Student: How does a nanobody grip a site where greasy helical side chains sit beside charged residues and a strand with backbone groups to satisfy? The target is the XRE-family helix-turn-helix domain of a DNA-binding transcriptional regulator from Tissierellia.

Target sequence: MEKIKLGQTIKKYRIKKGITIRELSQTTSISTGFIGDIEANRSRPSYENLVKLVQALDIPIEDIFTTNK

Starting nanobody: QWQLVESGGGLVQAGGSLRLSCTASGFTSSMAVAGWYRQTAGNEREWVAFILSEGIRDYADSVKGRFTISRDNAKNTVYLQMNSLKPEDTAVYYCAALDLSTELLSWGQGTPVTVSS

Predicted starting complex, target first:
């Protein structure tokens, strides 16, 4: 079993896309506070929120399974 | 912790088909994020297919058009339909599933697939 760092992946693709947490919040309807918590690995997204984040940020599915390199 | 049980592997002639199954037990969430990897001797595991539930799917280039990943939420089961098999598809196939509540990626024991020419 391996621990996945979802927050690191989400932050990586948000920065790559060049958008702020506020802009991502507007697109996904996830609060800015919760996005911040997710990116810092303080909280975990629900399945529904993960789908929204993957779609908004165009995250390749294989990168969701990525552990730290 | 999750227990993943794979089935459906075996020996098949080139051009043939197999369907792999992976059933998850011992957890309270669905297998919303799951996938298949494969490993040949002396190499690292390579990803084959992923499903992010209900219609978001992706495949490695080497299997596109030949393999199809699917799921049955009621059975907590993920399938890999492998068509037009080639000898280079010979590998041990591993199911993997992500538990979002723990962020733990679980692996099955592996099911060997041999494609003979």
């Amino acid at each position: 079993m391996e621990k996945i760092k979802l927050g690191q992946t989400i932050k990586k693709y948000r920065i790559k896309k060049g958008i702020t947490i506020r802009e991502l919040s507007q697109t996904t309807s996830i609060s800015t506070g919760f996005i911040g918590d997710i990116e810092a690995n303080r909280s975990r997204p629900s399945y529904e929120n993960l789908v929204k984040l993957v779609q908004a940020l165009d995250i390749p599915i294989e990168d969701i399974f990525t552990t730290n390199k | 912790q999750w227990q993943l049980v794979e089935s459906g592997g075996g020996l098949v002639q080139a051009g043939g088909s197999l369907r792999l199954s992976c059933t998850a037990s011992g957890f309270t969430s669905s297998m919303a994020v799951a996938g298949w990897y494969r490993q040949t001797a002396g190499n690292e595991r390579e990803w084959v297919a992923f499903i992010l539930s209900e219609g978001i799917r992706d495949y490695a280039d080497s299997v596109k058009g030949r393999f199809t990943i699917s799921r049955d939420n009621a059975k907590n089961t993920v399938y890999l339909q492998m068509n037009s098999l080639k000898p280079e598809d010979t590998a041990v196939y591993y199911c993997a599933a992500l538990d979002l509540s723990t962020e733990l990626l679980s692996w099955g024991q592996g099911t060997p697939v041999t494609v003979s020419s």

Tutor: It has to bury nonpolar surface while leaving polar groups with partners or water. Every structure and binding outcome here is computed, and only experiments could confirm them. Numbering runs sequentially along each chain, not by an antibody scheme.

At the start, the binder's CDR2 residues Phe50, Leu52 and Ile56 cover the target's helices. In CDR3, Leu100 rests on target Tyr47 and Leu50, while Glu103 and Leu105 pair backbone to backbone with target Ile4 and Glu2.

Student: What does changing the binder's valine 33 to isoleucine do?

Tutor: Predicted affinity is about the same, so the starting design remains the current lead. In CDR1, Val33 touches target Phe65. Isoleucine also reaches target Leu50 and Ile64, while binder Glu103 loses its packing on target Lys3, with no net benefit.

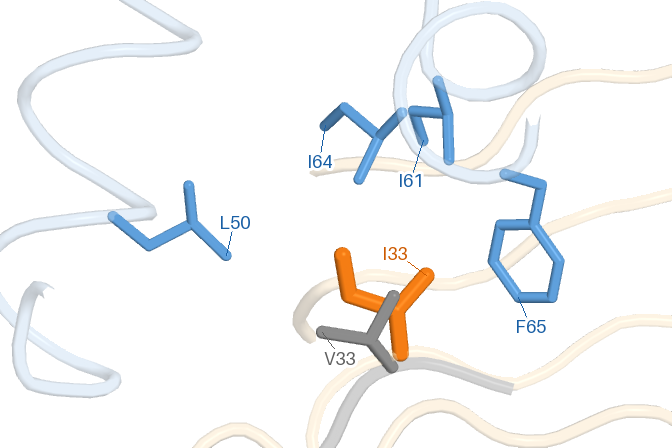
Valine 33 to isoleucine near target Leu50, Ile61, Ile64 and Phe65, with the old side chain gray, the new one orange and target residues blue. These views use one predicted model apiece and draw its polar contacts as dashes; some don't hold up in repeat predictions, and the text doesn't count them.

Student: And leucine 52 to arginine with glutamate 103 to phenylalanine?

Tutor: That variant is far less likely to bind, by the model, and has no reliable placement. Leu52 normally sits on target Leu50, Val51 and Val54, an awkward home for a charge. Phenylalanine also cannot reproduce Glu103's salt bridge to target Arg44. Either substitution could be responsible.

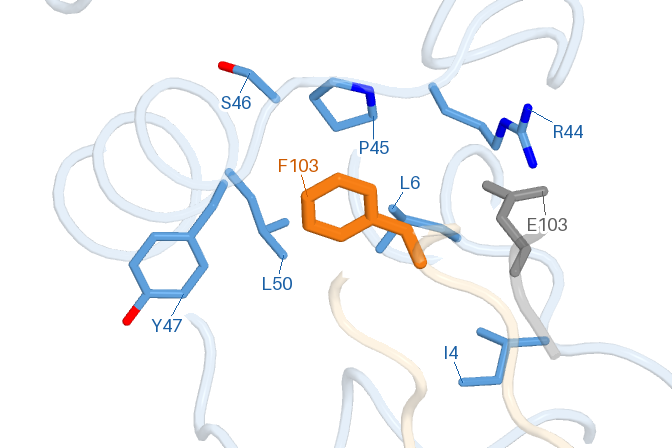
Glutamate 103 to phenylalanine, with target residues including Ile4, Arg44 and Tyr47.

Student: What about alanine 32 to isoleucine with leucine 100 to serine?

Tutor: Predicted affinity is much lower, and the new contacts are uncertain. In the current lead, both positions touch target Tyr47, and Leu100 also covers target Leu50. Serine probably gives up that nonpolar cover, though the larger isoleucine might also crowd the tyrosine.

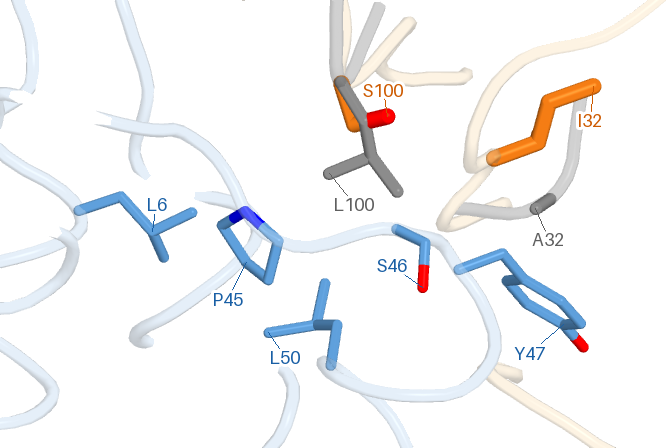
Leucine 100 to serine and alanine 32 to isoleucine, near target Leu6, Tyr47 and Leu50.

Student: How does serine 53 to leucine fare?

Tutor: It is an equivalent predicted binder and is not kept. This CDR2 serine only grazes target Tyr47, whereas leucine lies against Tyr47, Glu48 and Val51. Binder Asp58 also gains contact with target Ile61. More contact need not mean a better design.

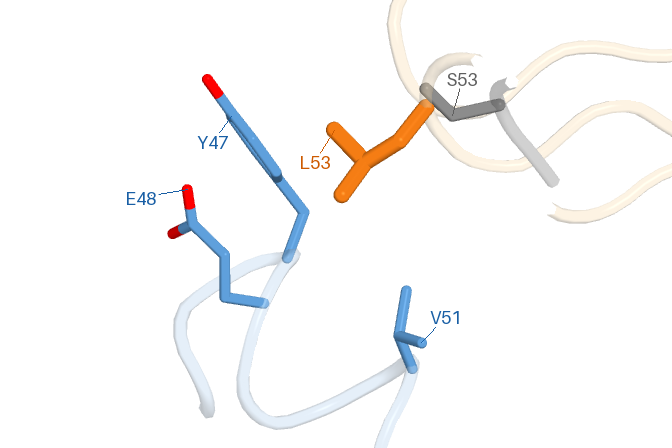
Serine 53 to leucine beside target Tyr47, Glu48 and Val51.

Student: Serine 101 to tyrosine?

Tutor: Modelled affinity hardly moves. Either residue hydrogen-bonds to target Arg44 through the CDR3 backbone, which may explain why the side chain matters little. The neighbouring Thr102 loses its backbone bond to target Lys3, and the current lead stays.

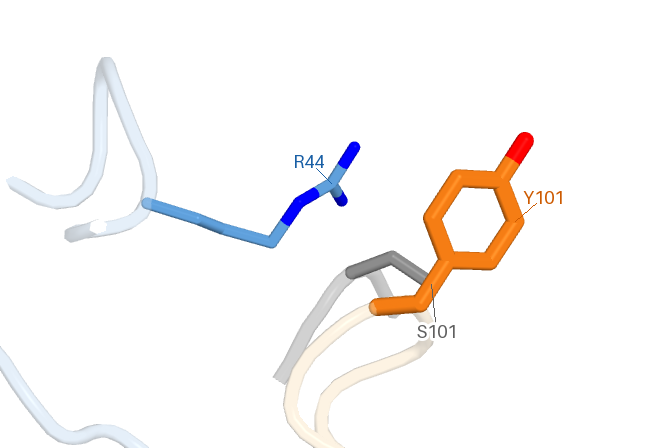
Serine 101 to tyrosine beside target Arg44.

Student: What happens with arginine 57 to methionine?

Tutor: The variant is about as likely to bind, by the model. Both side chains at this CDR2 position only brush target Ile61, so removing the charge seems to change little.

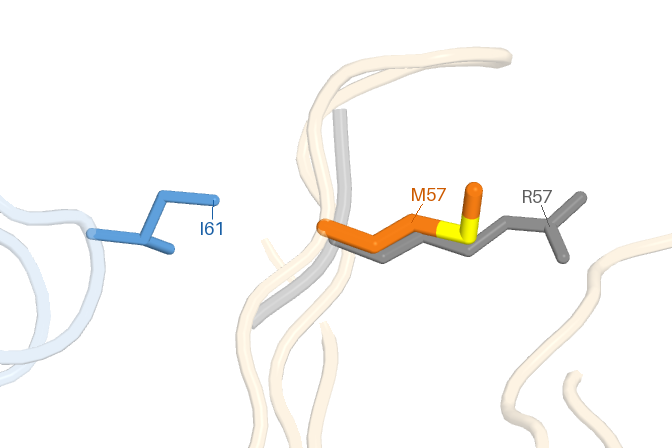
Arginine 57 to methionine near target Ile61.

Student: And arginine 57 to tyrosine?

Tutor: Predicted affinity is again level, so arginine stays. The ring is just as marginal to target Ile61, while binder Ile56 trades contact with that residue for target Val54.

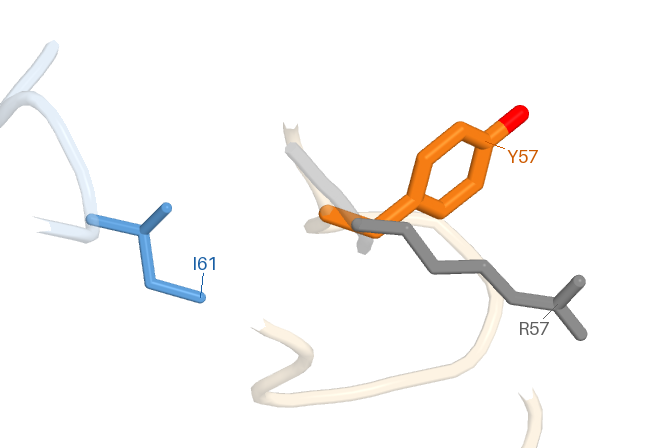
Arginine 57 to tyrosine near target Ile61.

Student: What of serine 106 to threonine?

Tutor: It makes a comparable predicted binder and is set aside. Threonine turns a glancing CDR3 contact with target Met1 into packing, but a chain end may be too mobile to reward it.

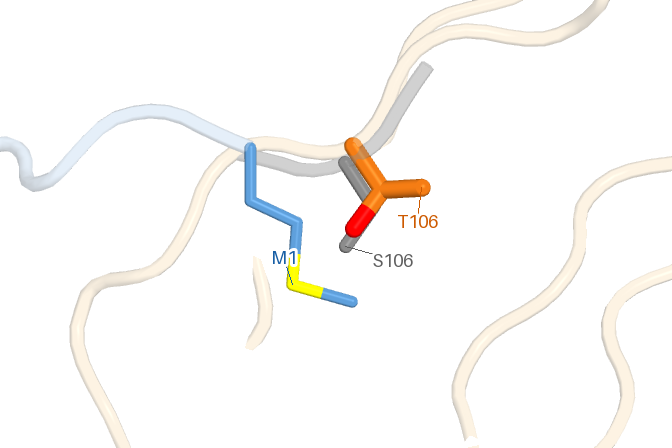
Serine 106 to threonine beside target Met1.

Student: How about leucine 100 to lysine?

Tutor: This is a much poorer predicted binder, with no dependable bound arrangement. Leucine covers target Tyr47 and Leu50. Lysine has a long hydrocarbon stem, but its charged tip is probably costly to bury there.

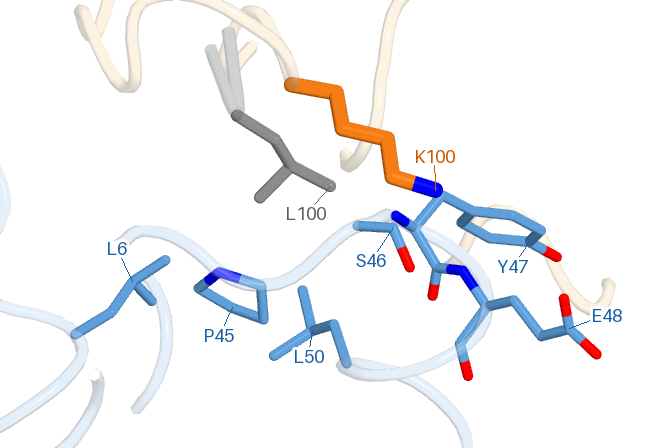
Leucine 100 to lysine, overlaid on the current lead's pose, near target Leu6, Tyr47, Glu48 and Leu50.

Student: And leucine 100 to asparagine?

Tutor: Binding is far less likely, by the model, which again cannot settle on a complex. Asparagine is neutral and near leucine's size, so charge alone cannot explain these results. The patch at target Tyr47 and Leu50 appears to need a nonpolar partner, which fits the serine variant too.

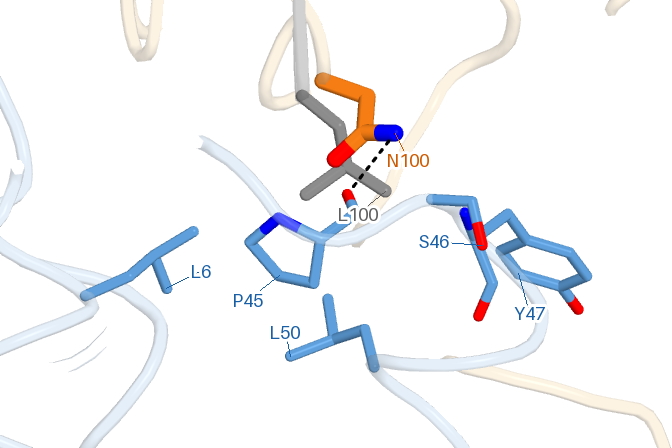
Leucine 100 to asparagine near target Leu6, Tyr47 and Leu50.

Student: What does phenylalanine 50 to methionine do?

Tutor: Predicted affinity is higher, and this variant becomes the current lead. Methionine touches the same target residues as the ring: Ile61, Glu62 and Phe65. Elsewhere, binder framework Tyr37 now meets target Phe65 and binder Trp107 hydrogen-bonds to target Glu2, although binder Ile56 leaves target Ile61. A slimmer, flexible side chain may let the surfaces settle together.

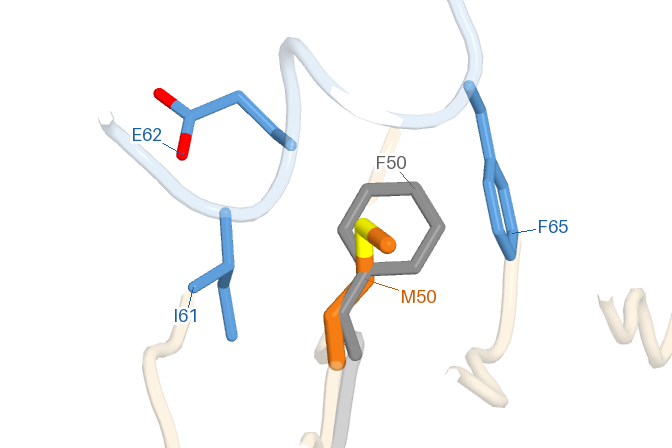
Phenylalanine 50 to methionine against target Ile61, Glu62 and Phe65.

Student: Leucine 52 to methionine with leucine 105 to asparagine?

Tutor: Predicted affinity is essentially unchanged, and neither is carried forward. Met52 still covers target Leu50, Val51 and Val54, trading packing on Tyr47 for Ile61. Asn105 keeps the strand pairing with target Glu2 and adds a hydrogen bond to its backbone. Losses elsewhere, including binder Trp107's bond to that glutamate, may offset the gains.

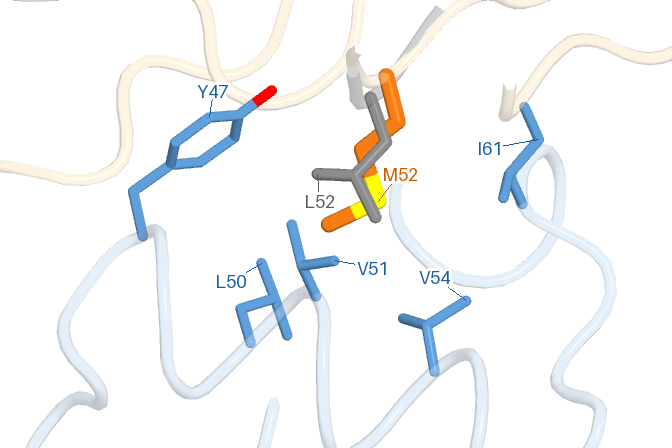
Leucine 52 to methionine among target Tyr47, Leu50, Val51, Val54 and Ile61.

Student: What about serine 53 to glycine with leucine 98 to phenylalanine?

Tutor: The pair gives a poorer predicted binder. Position 53 still only skims target Tyr47. In CDR3, Phe98 keeps leucine's contacts with target Ile4 and Leu6 and adds Phe65. Binder Leu52 loses its packing and backbone bond to target Tyr47, which bonds to binder Glu54 instead. A looser loop or a bulkier ring could cause that shift.

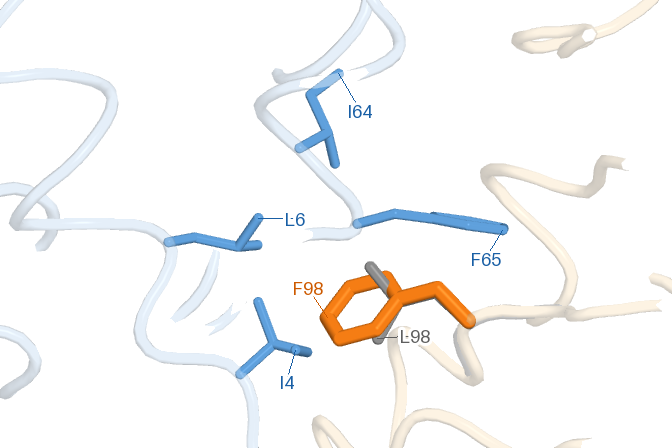
Leucine 98 to phenylalanine among target Ile4, Leu6, Ile64 and Phe65.

Student: And valine 33 to phenylalanine?

Tutor: Predicted affinity is lower. In the current lead, valine touches target Ile64 and Phe65, and the ring extends to Tyr47, Leu50 and Val51 as well. Target Tyr47 then parts from binder Leu52 and engages binder Ala32, Leu98 and Leu100. The bulk seems to rearrange an already well-filled interface.

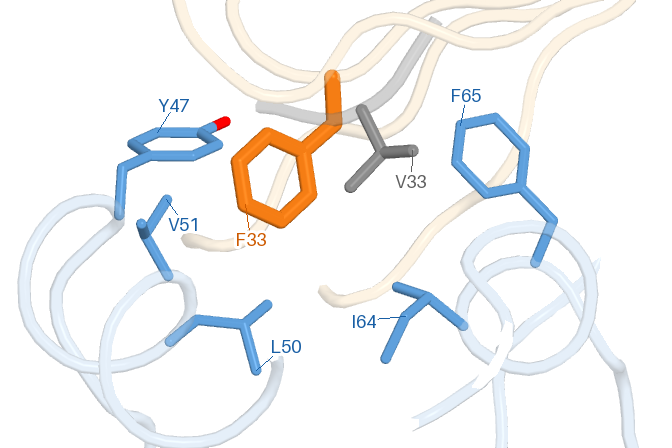
Valine 33 to phenylalanine among target Tyr47, Leu50, Val51, Ile64 and Phe65.

Student: Arginine 57 to valine with threonine 102 to tryptophan?

Tutor: By the model, this variant is much less likely to bind, and its position on the target is unresolved. Arg57 scarcely meets target Ile61, while Thr102's backbone bonds to target Lys3. Tryptophan might disturb CDR3 beside the paired strand, but this pair cannot separate the two effects.

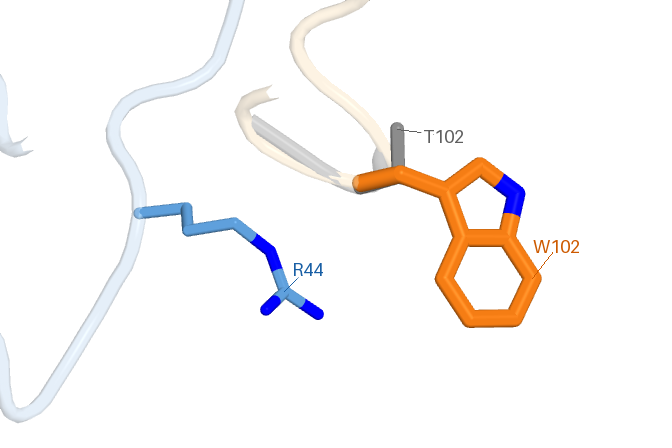
Threonine 102 to tryptophan near target Arg44.

Student: How does alanine 32 to aspartate fare?

Tutor: Predicted affinity is much higher, so Asp32 joins Met50 in the current lead. Alanine makes only slight contact with target Tyr47 once Met50 is present, whereas aspartate packs against it. Binder Ile56 regains target Ile61, and binder Leu98 shifts from target Leu6 to Phe65. A short polar group may suit the tyrosine's edge, though these contacts do not fully explain so large a gain.

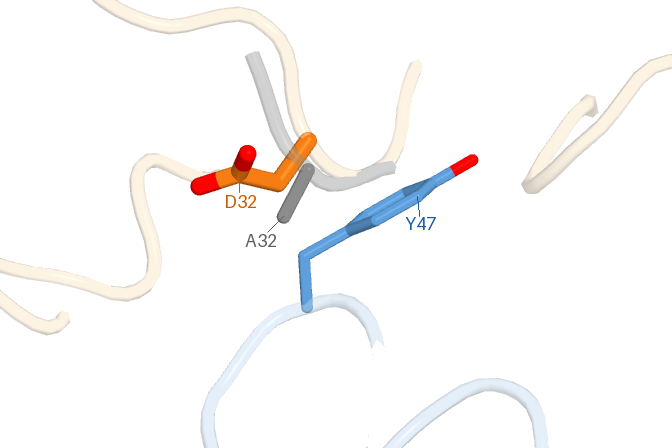
Alanine 32 to aspartate beside target Tyr47.

Student: What about valine 33 to tyrosine with serine 106 to isoleucine?

Tutor: That is a far poorer predicted binder, with no trustworthy structure of the complex. Val33 fits against target Ile64 and Phe65, while Ser106 hardly reaches target Met1. The phenylalanine variant makes crowding at 33 plausible, but isoleucine may contribute.

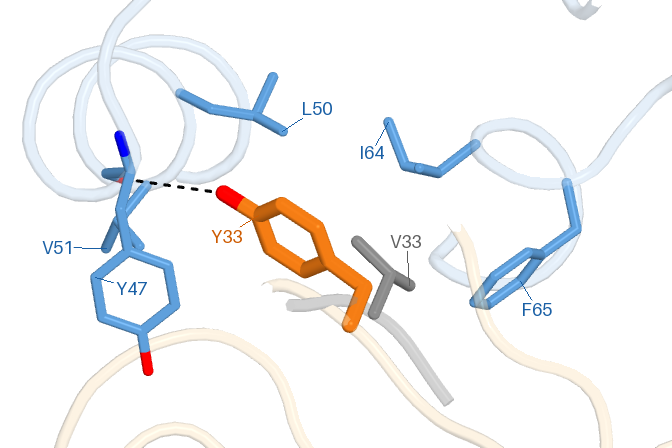
Valine 33 to tyrosine among target Tyr47, Leu50, Val51, Ile64 and Phe65.

Student: And arginine 57 to valine alone?

Tutor: Modelled affinity is lower. Position 57 remains peripheral to target Ile61, but binder Ile56 loses target Val54 and Ile61. Since methionine and tyrosine are tolerated in the starting design, valine's branching near the backbone is a likelier cause than the lost charge.

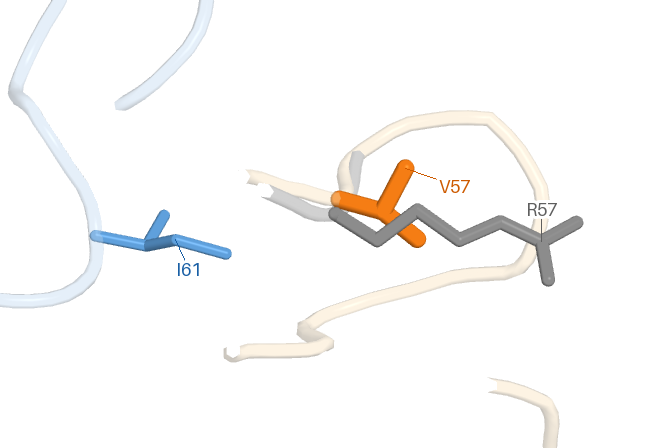
Arginine 57 to valine near target Ile61.

Student: Aspartate 58 to serine with serine 101 to glutamate?

Tutor: This variant is more likely to bind, by the model, and becomes the current lead. In CDR2, Asp58 holds a negative charge near target Glu62. Serine replaces that repulsion with a hydrogen bond and still touches target Ile61. Glu101 keeps the backbone bond to target Arg44. Charge relief is a reasonable explanation, but neither substitution is tested alone.

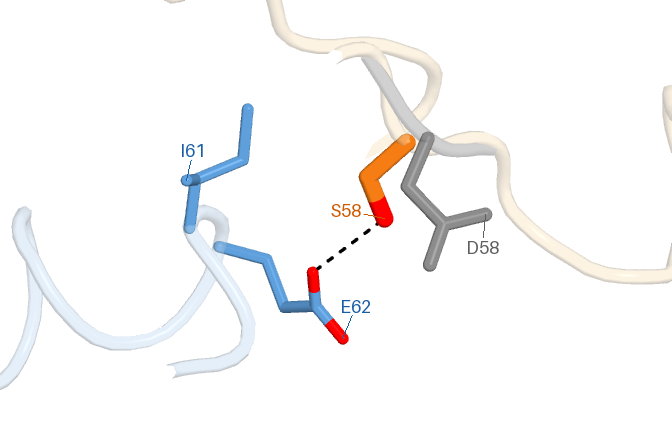
Aspartate 58 to serine beside target Ile61 and Glu62.

Student: Which design ranks highest overall?

Tutor: The one carrying Asp32, Met50, Ser58 and Glu101. It is a far better predicted binder than the start, with a confidently modelled interface.

Its sequence: QWQLVESGGGLVQAGGSLRLSCTASGFTSSMDVAGWYRQTAGNEREWVAMILSEGIRSYADSVKGRFTISRDNAKNTVYLQMNSLKPEDTAVYYCAALDLETELLSWGQGTPVTVSS

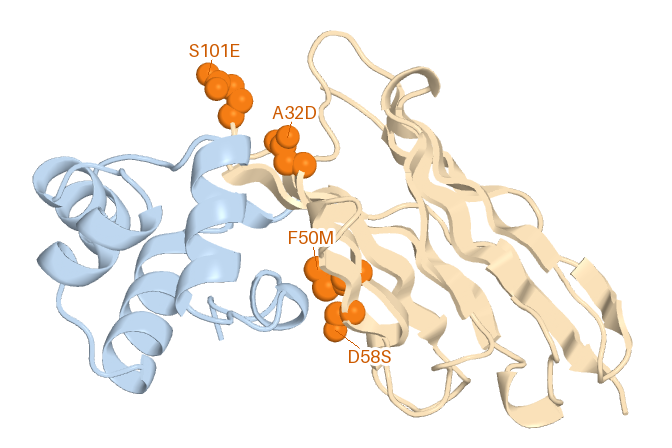
The whole final complex, with the target pale blue, the binder pale orange and side chains that differ from the start as orange spheres.

Student: So what does this target want from a binder?

Tutor: The predictions favor moderately sized nonpolar side chains over its helices: Met50 on target Ile61 and Phe65, Leu52 and Ile56 around target Val54, a compact Val33 on target Phe65, and especially Leu100 on target Tyr47 and Leu50. Around that core, they favor Asp32 against target Tyr47 and, as a pair, Glu101 and a neutral Ser58 that hydrogen-bonds to target Glu62. The backbones of binder residues 103 and 105 stay paired with the target's strand.

They argue against polar residues at binder position 100, aromatic bulk at 33, valine at 57 and probably a negative charge at 58. Extra packing at 53 or 106 brings no predicted gain on its own.